# Side-chain substitutions in a minibinder against a SiaC family protein

A cysteine near the start of a helix sat in the middle of the target site, with loops on one side and a histidine and several charged residues on the other. The target was a SiaC family regulatory phosphoprotein domain-containing protein from Bacteroidales, possibly a single domain of it.

Target sequence: MVNEEKITELADLYIPATTETPEIKCEINSGRIMMVGNLIPSDPQSFLAPVNRWLQSYAANYSPKTITVEFYLTFINGCSEHHLGKFLKHLEDIHLNGLPVRVICHYENEDLDMKEWGKDLSLALRMPIELIEIN

The 65-residue minibinder laid two helices across this site.

Starting binder sequence: SADERELKRLNDIMIGIRRQLRALDAAKPALGPETFAEREAALDAEIFGYYQQWVVVRRRIAASQ

All structures and binding effects described here were computed, and none were measured. Each variant carried substitutions in the working design, meaning the best binder up to that point.

## Aspartate 25 to histidine and phenylalanine 48 to tyrosine

With aspartate 25 changed to histidine and phenylalanine 48 to tyrosine, predicted engagement with the target was greatly impaired. On binder helix 1, Asp25 had formed a salt bridge with target Lys89, while on helix 2, Phe48 had rested against target Asp43, Pro44 and Cys79. The variant could not be placed reliably, and the cost of losing a charge could not be separated from that of adding a hydroxyl.

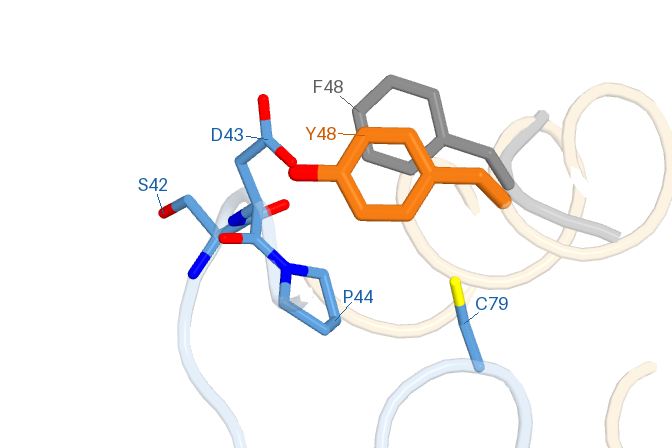
Phenylalanine 48 to tyrosine is overlaid on the earlier pose, with the old side chain gray, the new one orange, and target Ser42, Asp43, Pro44 and Cys79 blue. In every panel, a dashed line is a polar contact in that particular model; the text follows the consensus of the predictions, so the two can differ.

## Arginine 18 to lysine and valine 55 to isoleucine

In silico, the variant with arginine 18 to lysine and valine 55 to isoleucine was on par with the working design. Lys18 on helix 1 kept arginine's packing against target Gly78 and Glu81 and its salt bridge to Glu81, as suits another long, positive side chain. On helix 2, Val55 had only grazed target Pro41, whereas Ile55 leaned on target Ile40. Neither substitution was kept.

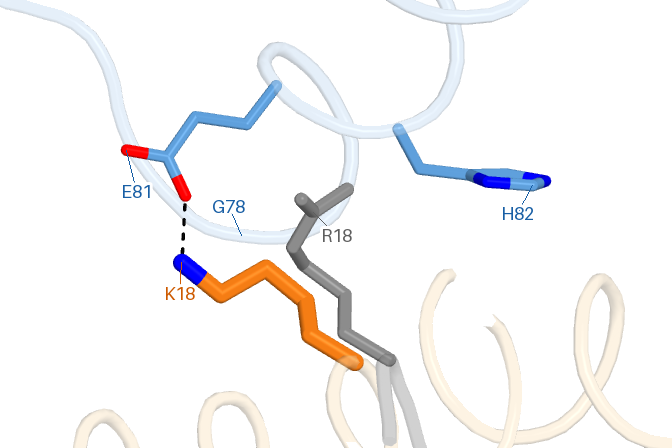
Arginine 18 to lysine is shown beside target Gly78, Glu81 and His82.

## Methionine 14 to isoleucine and arginine 18 to histidine

For methionine 14 to isoleucine with arginine 18 to histidine, the takeaway was that predicted binding deteriorated sharply. Both original helix 1 residues had covered target Gly78, and Arg18 had also paired with target Glu81. A glycine leaves room that long, flexible side chains can fill, but no dependable complex emerged to show how the replacements sat.

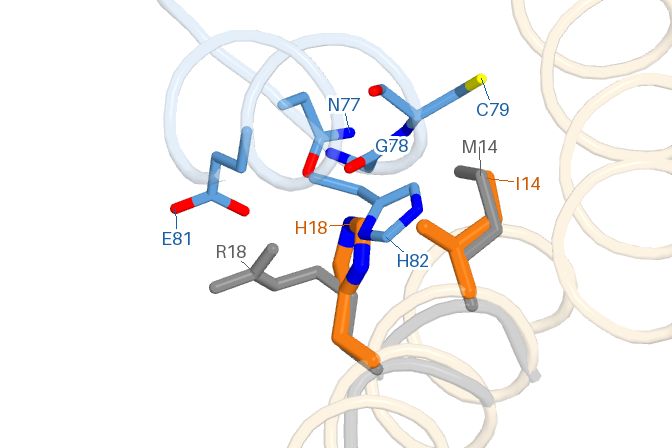
Methionine 14 to isoleucine and arginine 18 to histidine are overlaid on the earlier pose near target Gly78 and Glu81.

## Arginine 18 to histidine

With arginine 18 to histidine alone, binding was expected to be far poorer. The binder again lacked a trustworthy position, so this substitution was enough to do the damage without a change at Met14. Histidine is shorter than arginine or lysine and mostly uncharged, which suggested that target Glu81 needed a positive partner with reach.

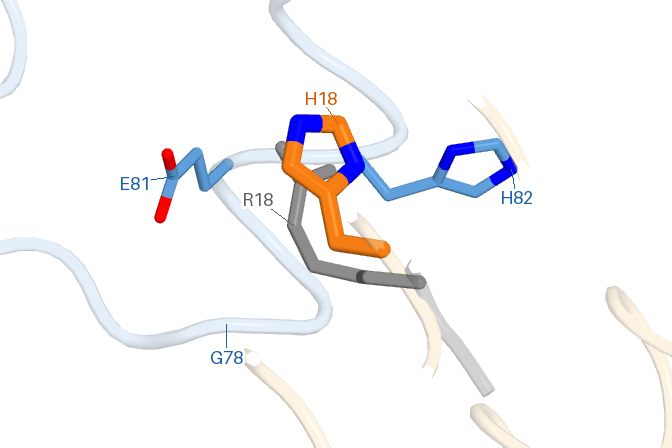
Arginine 18 to histidine appears with target Gly78, Glu81 and His82.

## Phenylalanine 48 to isoleucine

Once the binder acquired phenylalanine 48 to isoleucine, the modelled complex was much less stable. Phe48 had spread its ring over target Asp43, Pro44 and Cys79. Flat aromatic rings fit well against proline, and a smaller, branched side chain probably could not cover that surface, although the new arrangement was uncertain.

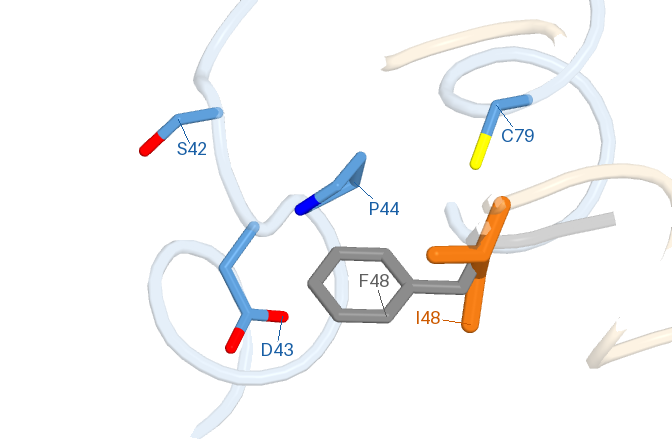
Phenylalanine 48 to isoleucine is shown near target Asp43, Pro44 and Cys79.

## Tyrosine 51 to tryptophan and tryptophan 54 to serine

Engineered into the working design, tyrosine 51 to tryptophan and tryptophan 54 to serine greatly loosened predicted binding. From helix 2, Tyr51 had hydrogen-bonded to target Ser80 and the backbone of Ile40 and Pro41, while nestling among Ile40, Pro41, Pro44 and Cys79. Binder Trp54 had covered target Ile40, Phe75 and Asn77, a patch too broad for serine. With no convincing bound structure, either change could have been responsible.

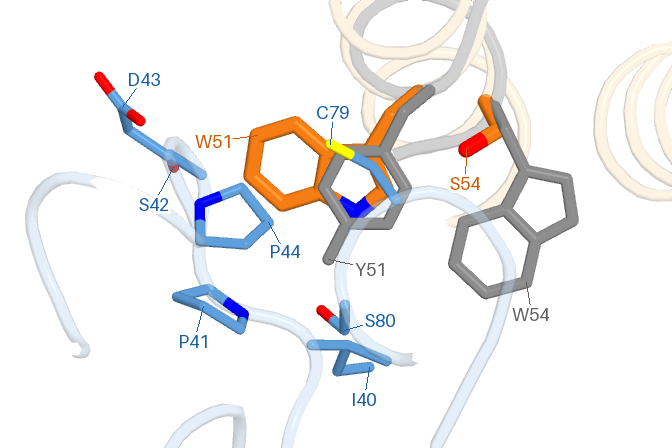
Tyrosine 51 to tryptophan and tryptophan 54 to serine are overlaid on the earlier pose near target Ile40, Pro41, Cys79 and Ser80.

## Tyrosine 51 to tryptophan

When the binder took on only tyrosine 51 to tryptophan, predicted engagement was still severely impaired. No reliable placement was found. Tryptophan lacks the hydroxyl that tyrosine used for hydrogen bonding, and its double ring may have crowded the target loop. The separate effect of binder Ser54 remained unknown.

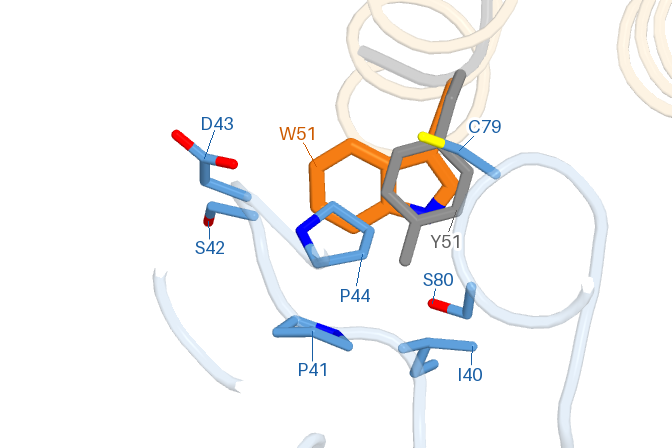
Tyrosine 51 to tryptophan is overlaid on the earlier pose beside target Ile40, Pro41, Pro44 and Ser80.

## Methionine 14 to arginine and phenylalanine 48 to glutamine

The computed affinity of the variant with methionine 14 to arginine and phenylalanine 48 to glutamine declined steeply. A charge replaced the nonpolar cover over target Gly78, and an amide replaced the ring against target Pro44 and Cys79. Lost hydrophobic packing was a plausible cause, but the pose was unresolved and neither substitution was tested alone.

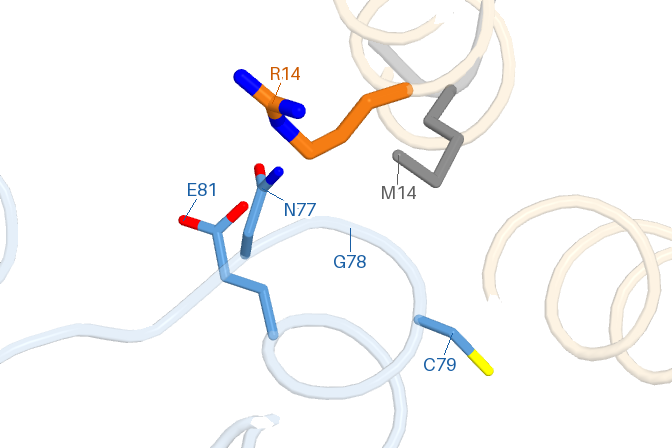
Methionine 14 to arginine is overlaid on the earlier pose near target Asn77, Gly78, Cys79 and Glu81.

## Arginine 58 to isoleucine

The result for arginine 58 to isoleucine was a large deterioration in predicted binding. Late in helix 2, Arg58 had lain against target Ile40 and Phe75, whereas Ile58 only brushed Ile40. Arginine's long side chain can serve as a packing surface, and isoleucine, though more hydrophobic, was apparently too short to reach the target's ring.

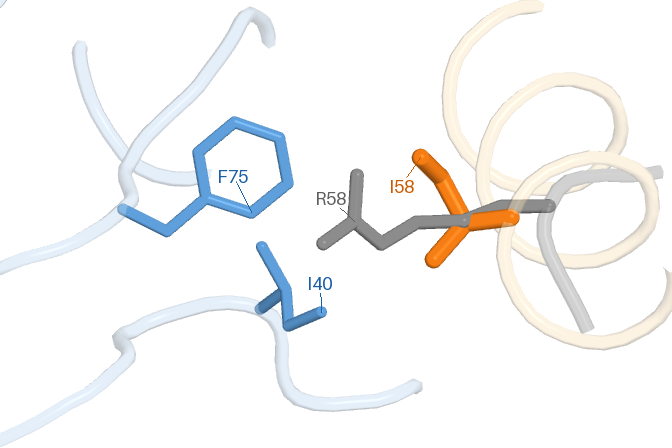
Arginine 58 to isoleucine is shown with target Ile40 and Phe75.

## Alanine 30 to glutamine

With alanine 30 changed to glutamine, binding was expected to be comparable. Neither side chain at this helix 1 position made lasting contact with the target, which probably explained the indifference. Alanine stayed.

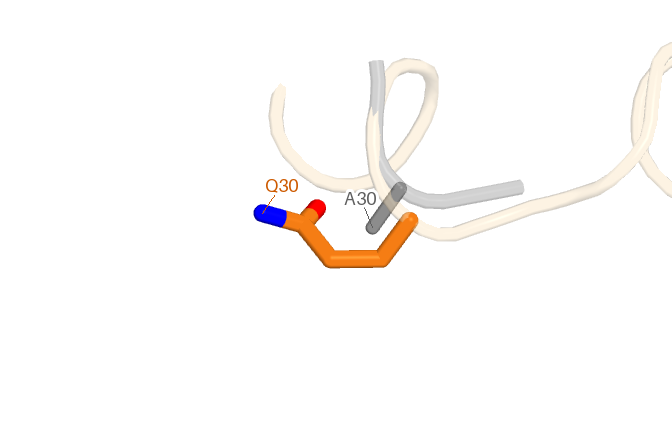
Alanine 30 to glutamine is shown with no target residue near enough to draw.

## Arginine 59 to tyrosine

After the substitution of arginine 59 to tyrosine, the complex was predicted to be far less stable. On helix 2, Arg59 had made a salt bridge to Glu20 and a hydrogen bond to Ser42, both in target loops. The variant had no clear bound position, but the loss of charge pairing was a likely contributor.

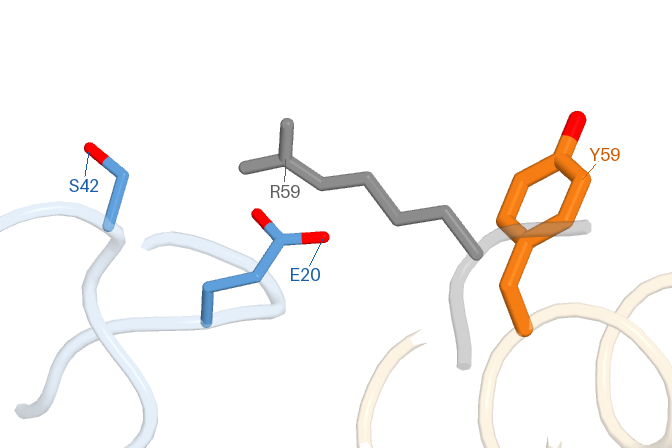
Arginine 59 to tyrosine appears beside target Glu20 and Ser42.

## Aspartate 44 to glutamate

Built into the working design, aspartate 44 to glutamate greatly tightened predicted binding. Asp44 on helix 2 had hydrogen-bonded to target His82 and formed a salt bridge with target Lys86. Glu44 kept both interactions and also packed against the histidine. Its extra methylene group seemed to supply reach and contact surface while preserving the charge. This variant became the working design.

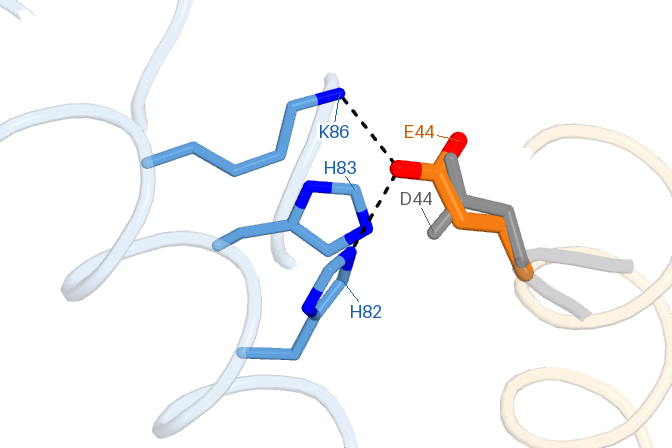
Aspartate 44 to glutamate is shown with target His82, His83 and Lys86.

## Arginine 22 to threonine and tyrosine 51 to asparagine

When the binder took on arginine 22 to threonine and tyrosine 51 to asparagine, predicted engagement was enhanced. On helix 1, Arg22 had made no steady contact, and Thr22 only skimmed target Ala124. Asn51 gave up much of tyrosine's packing but still touched target Cys79, and it hydrogen-bonded to target Asn77 and the backbone of Pro41 and Ser42. A small amide that both donates and accepts hydrogen bonds suits exposed loop backbone.

Elsewhere, binder Asn11 moved its hydrogen bond from target Asn77 to the Gly78 backbone, and both it and binder Met14 gained packing against Asn77. Binder Arg18 lost contact with target Gly78, as did binder Phe48 with target Pro44. The contacts pointed toward Asn51, but neither substitution was isolated. Both were carried forward alongside Glu44.

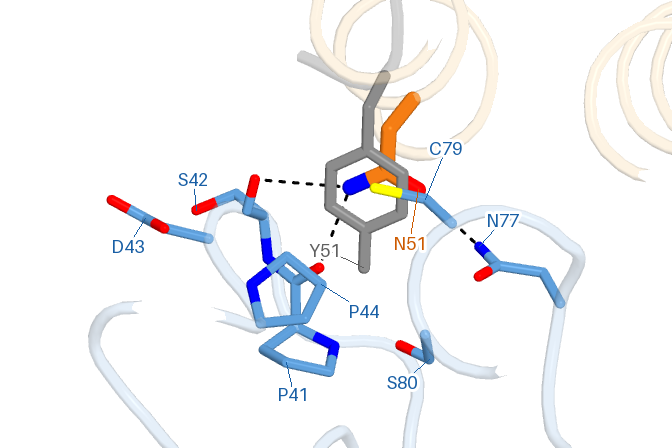
Tyrosine 51 to asparagine is shown among target Pro41, Ser42, Asn77 and Cys79.

## Glutamate 44 to histidine and asparagine 51 to tryptophan

In silico, affinity with glutamate 44 to histidine and asparagine 51 to tryptophan fell far below that of the working design. Histidine removed the charge facing target Lys86, and tryptophan put a bulky ring where the amide had bonded to the target loop. No credible pose resulted. Tryptophan had already been damaging here, so the share owed to binder His44 was unclear.

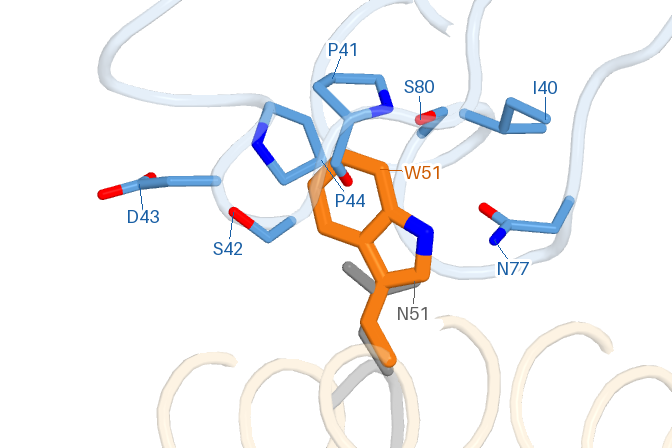
Asparagine 51 to tryptophan is overlaid on the earlier pose near target Pro41, Ser42 and Asn77.

## Threonine 22 to isoleucine and glutamate 40 to aspartate

For threonine 22 to isoleucine with glutamate 40 to aspartate, predicted binding held steady. Ile22 lost the faint touch on target Ala124, and the shorter Asp40 on helix 2 lost the salt bridge to target Lys86. Bridges from binder Arg18 and Arg19 to target Asp120, and from binder Asp25 to target Lys89, also disappeared. The contacts did not explain why this cost so little. The pair was not adopted.

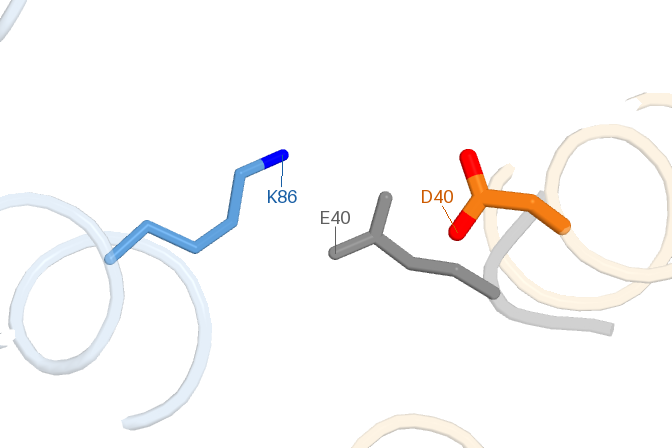
Glutamate 40 to aspartate is shown near target Lys86.

## Aspartate 25 to threonine and glutamate 40 to arginine

With aspartate 25 changed to threonine and glutamate 40 to arginine, binding was expected to be much poorer. The acidic partners of target Lys89 and Lys86 were removed together, and a positive charge was introduced near those lysines. Repulsion was a reasonable explanation, though the binder could not be positioned with confidence.

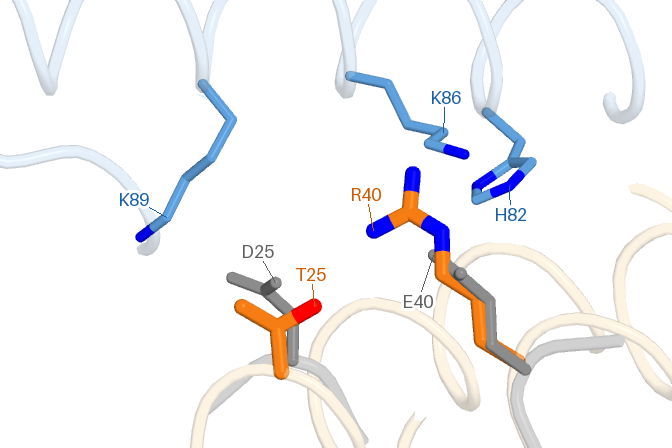
Aspartate 25 to threonine and glutamate 40 to arginine are overlaid on the earlier pose near target His82, Lys86 and Lys89.

## Glutamate 40 to aspartate

Given glutamate 40 to aspartate alone, the modelled complex was about as stable as before. Asp40 again fell short of target Lys86, and binder Asp25 lost its bridge to target Lys89. These bridges appeared dispensable while the region stayed acidic, perhaps because binder Glu44 still paired with target Lys86. The working design kept Glu40.

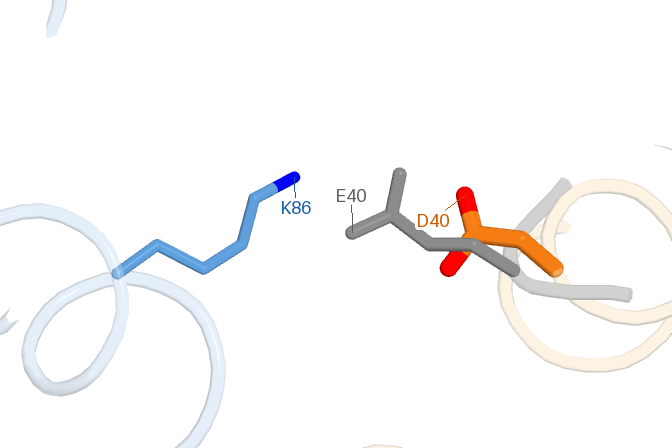
Glutamate 40 to aspartate appears beside target Lys86.

## Arginine 58 to methionine

Introduced into the working design, arginine 58 to methionine preserved predicted binding. Met58 still lay against target Phe75, although its contact with target Ile40 and the bridge from binder Glu40 to target Lys86 were lost. Set beside the earlier isoleucine variant, this suggested that reaching the ring mattered more than charge. The substitution was not retained.

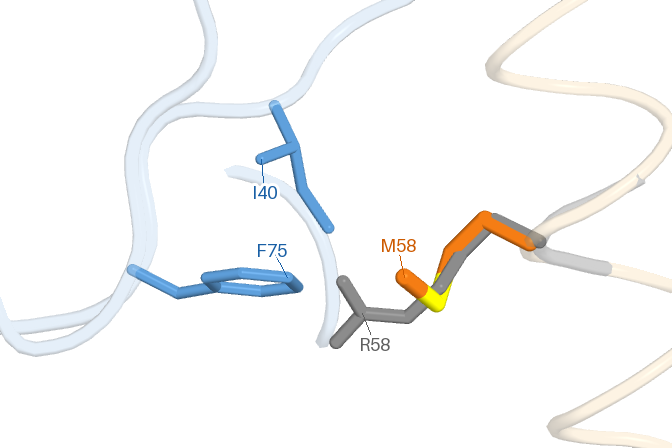
Arginine 58 to methionine is shown with target Ile40 and Phe75.

## The final design

The best design overall combined aspartate 44 to glutamate, arginine 22 to threonine and tyrosine 51 to asparagine. It was predicted to bind far better than the start, and its interface was modelled with confidence.

Final binder sequence: SADERELKRLNDIMIGIRRQLTALDAAKPALGPETFAEREAALEAEIFGYNQQWVVVRRRIAASQ

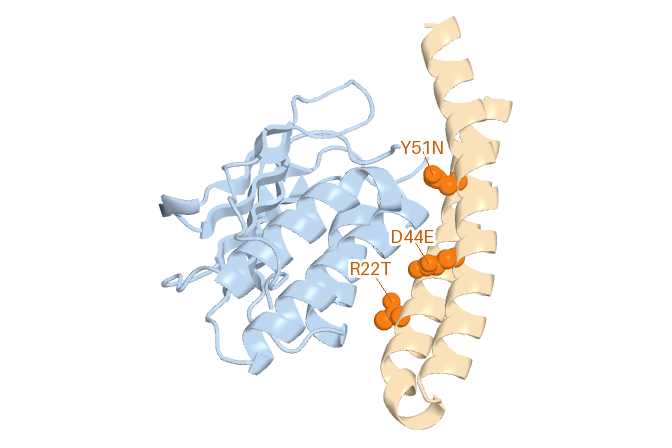
The final complex is shown with the target pale blue, the binder pale orange, and the side chains that differ from the start as orange spheres.

## What this target wants from a binder

Along the target's helical face, the predictions favored glutamate at binder position 44, against target His82 and Lys86, and a long positive side chain at 18, opposite target Glu81. They also favored keeping binder positions 25 and 40 acidic as a pair, even though their salt bridges could be spared.

Toward the target's loops, they favored phenylalanine at binder position 48, arginine at 59 for target Glu20, and a long side chain at 58, arginine or methionine, to reach target Phe75. Position 51 suited a residue able to hydrogen-bond to the loop backbone, with asparagine doing best when accompanied by Thr22. Binder Asn11, Met14, Leu21, Ile47 and Trp54 supplied further packing, though none was tested alone.

The predictions argued against histidine at binder position 18, isoleucine at 48 or 58, tryptophan at 51 and tyrosine at 59, each of which sharply weakened computed binding on its own.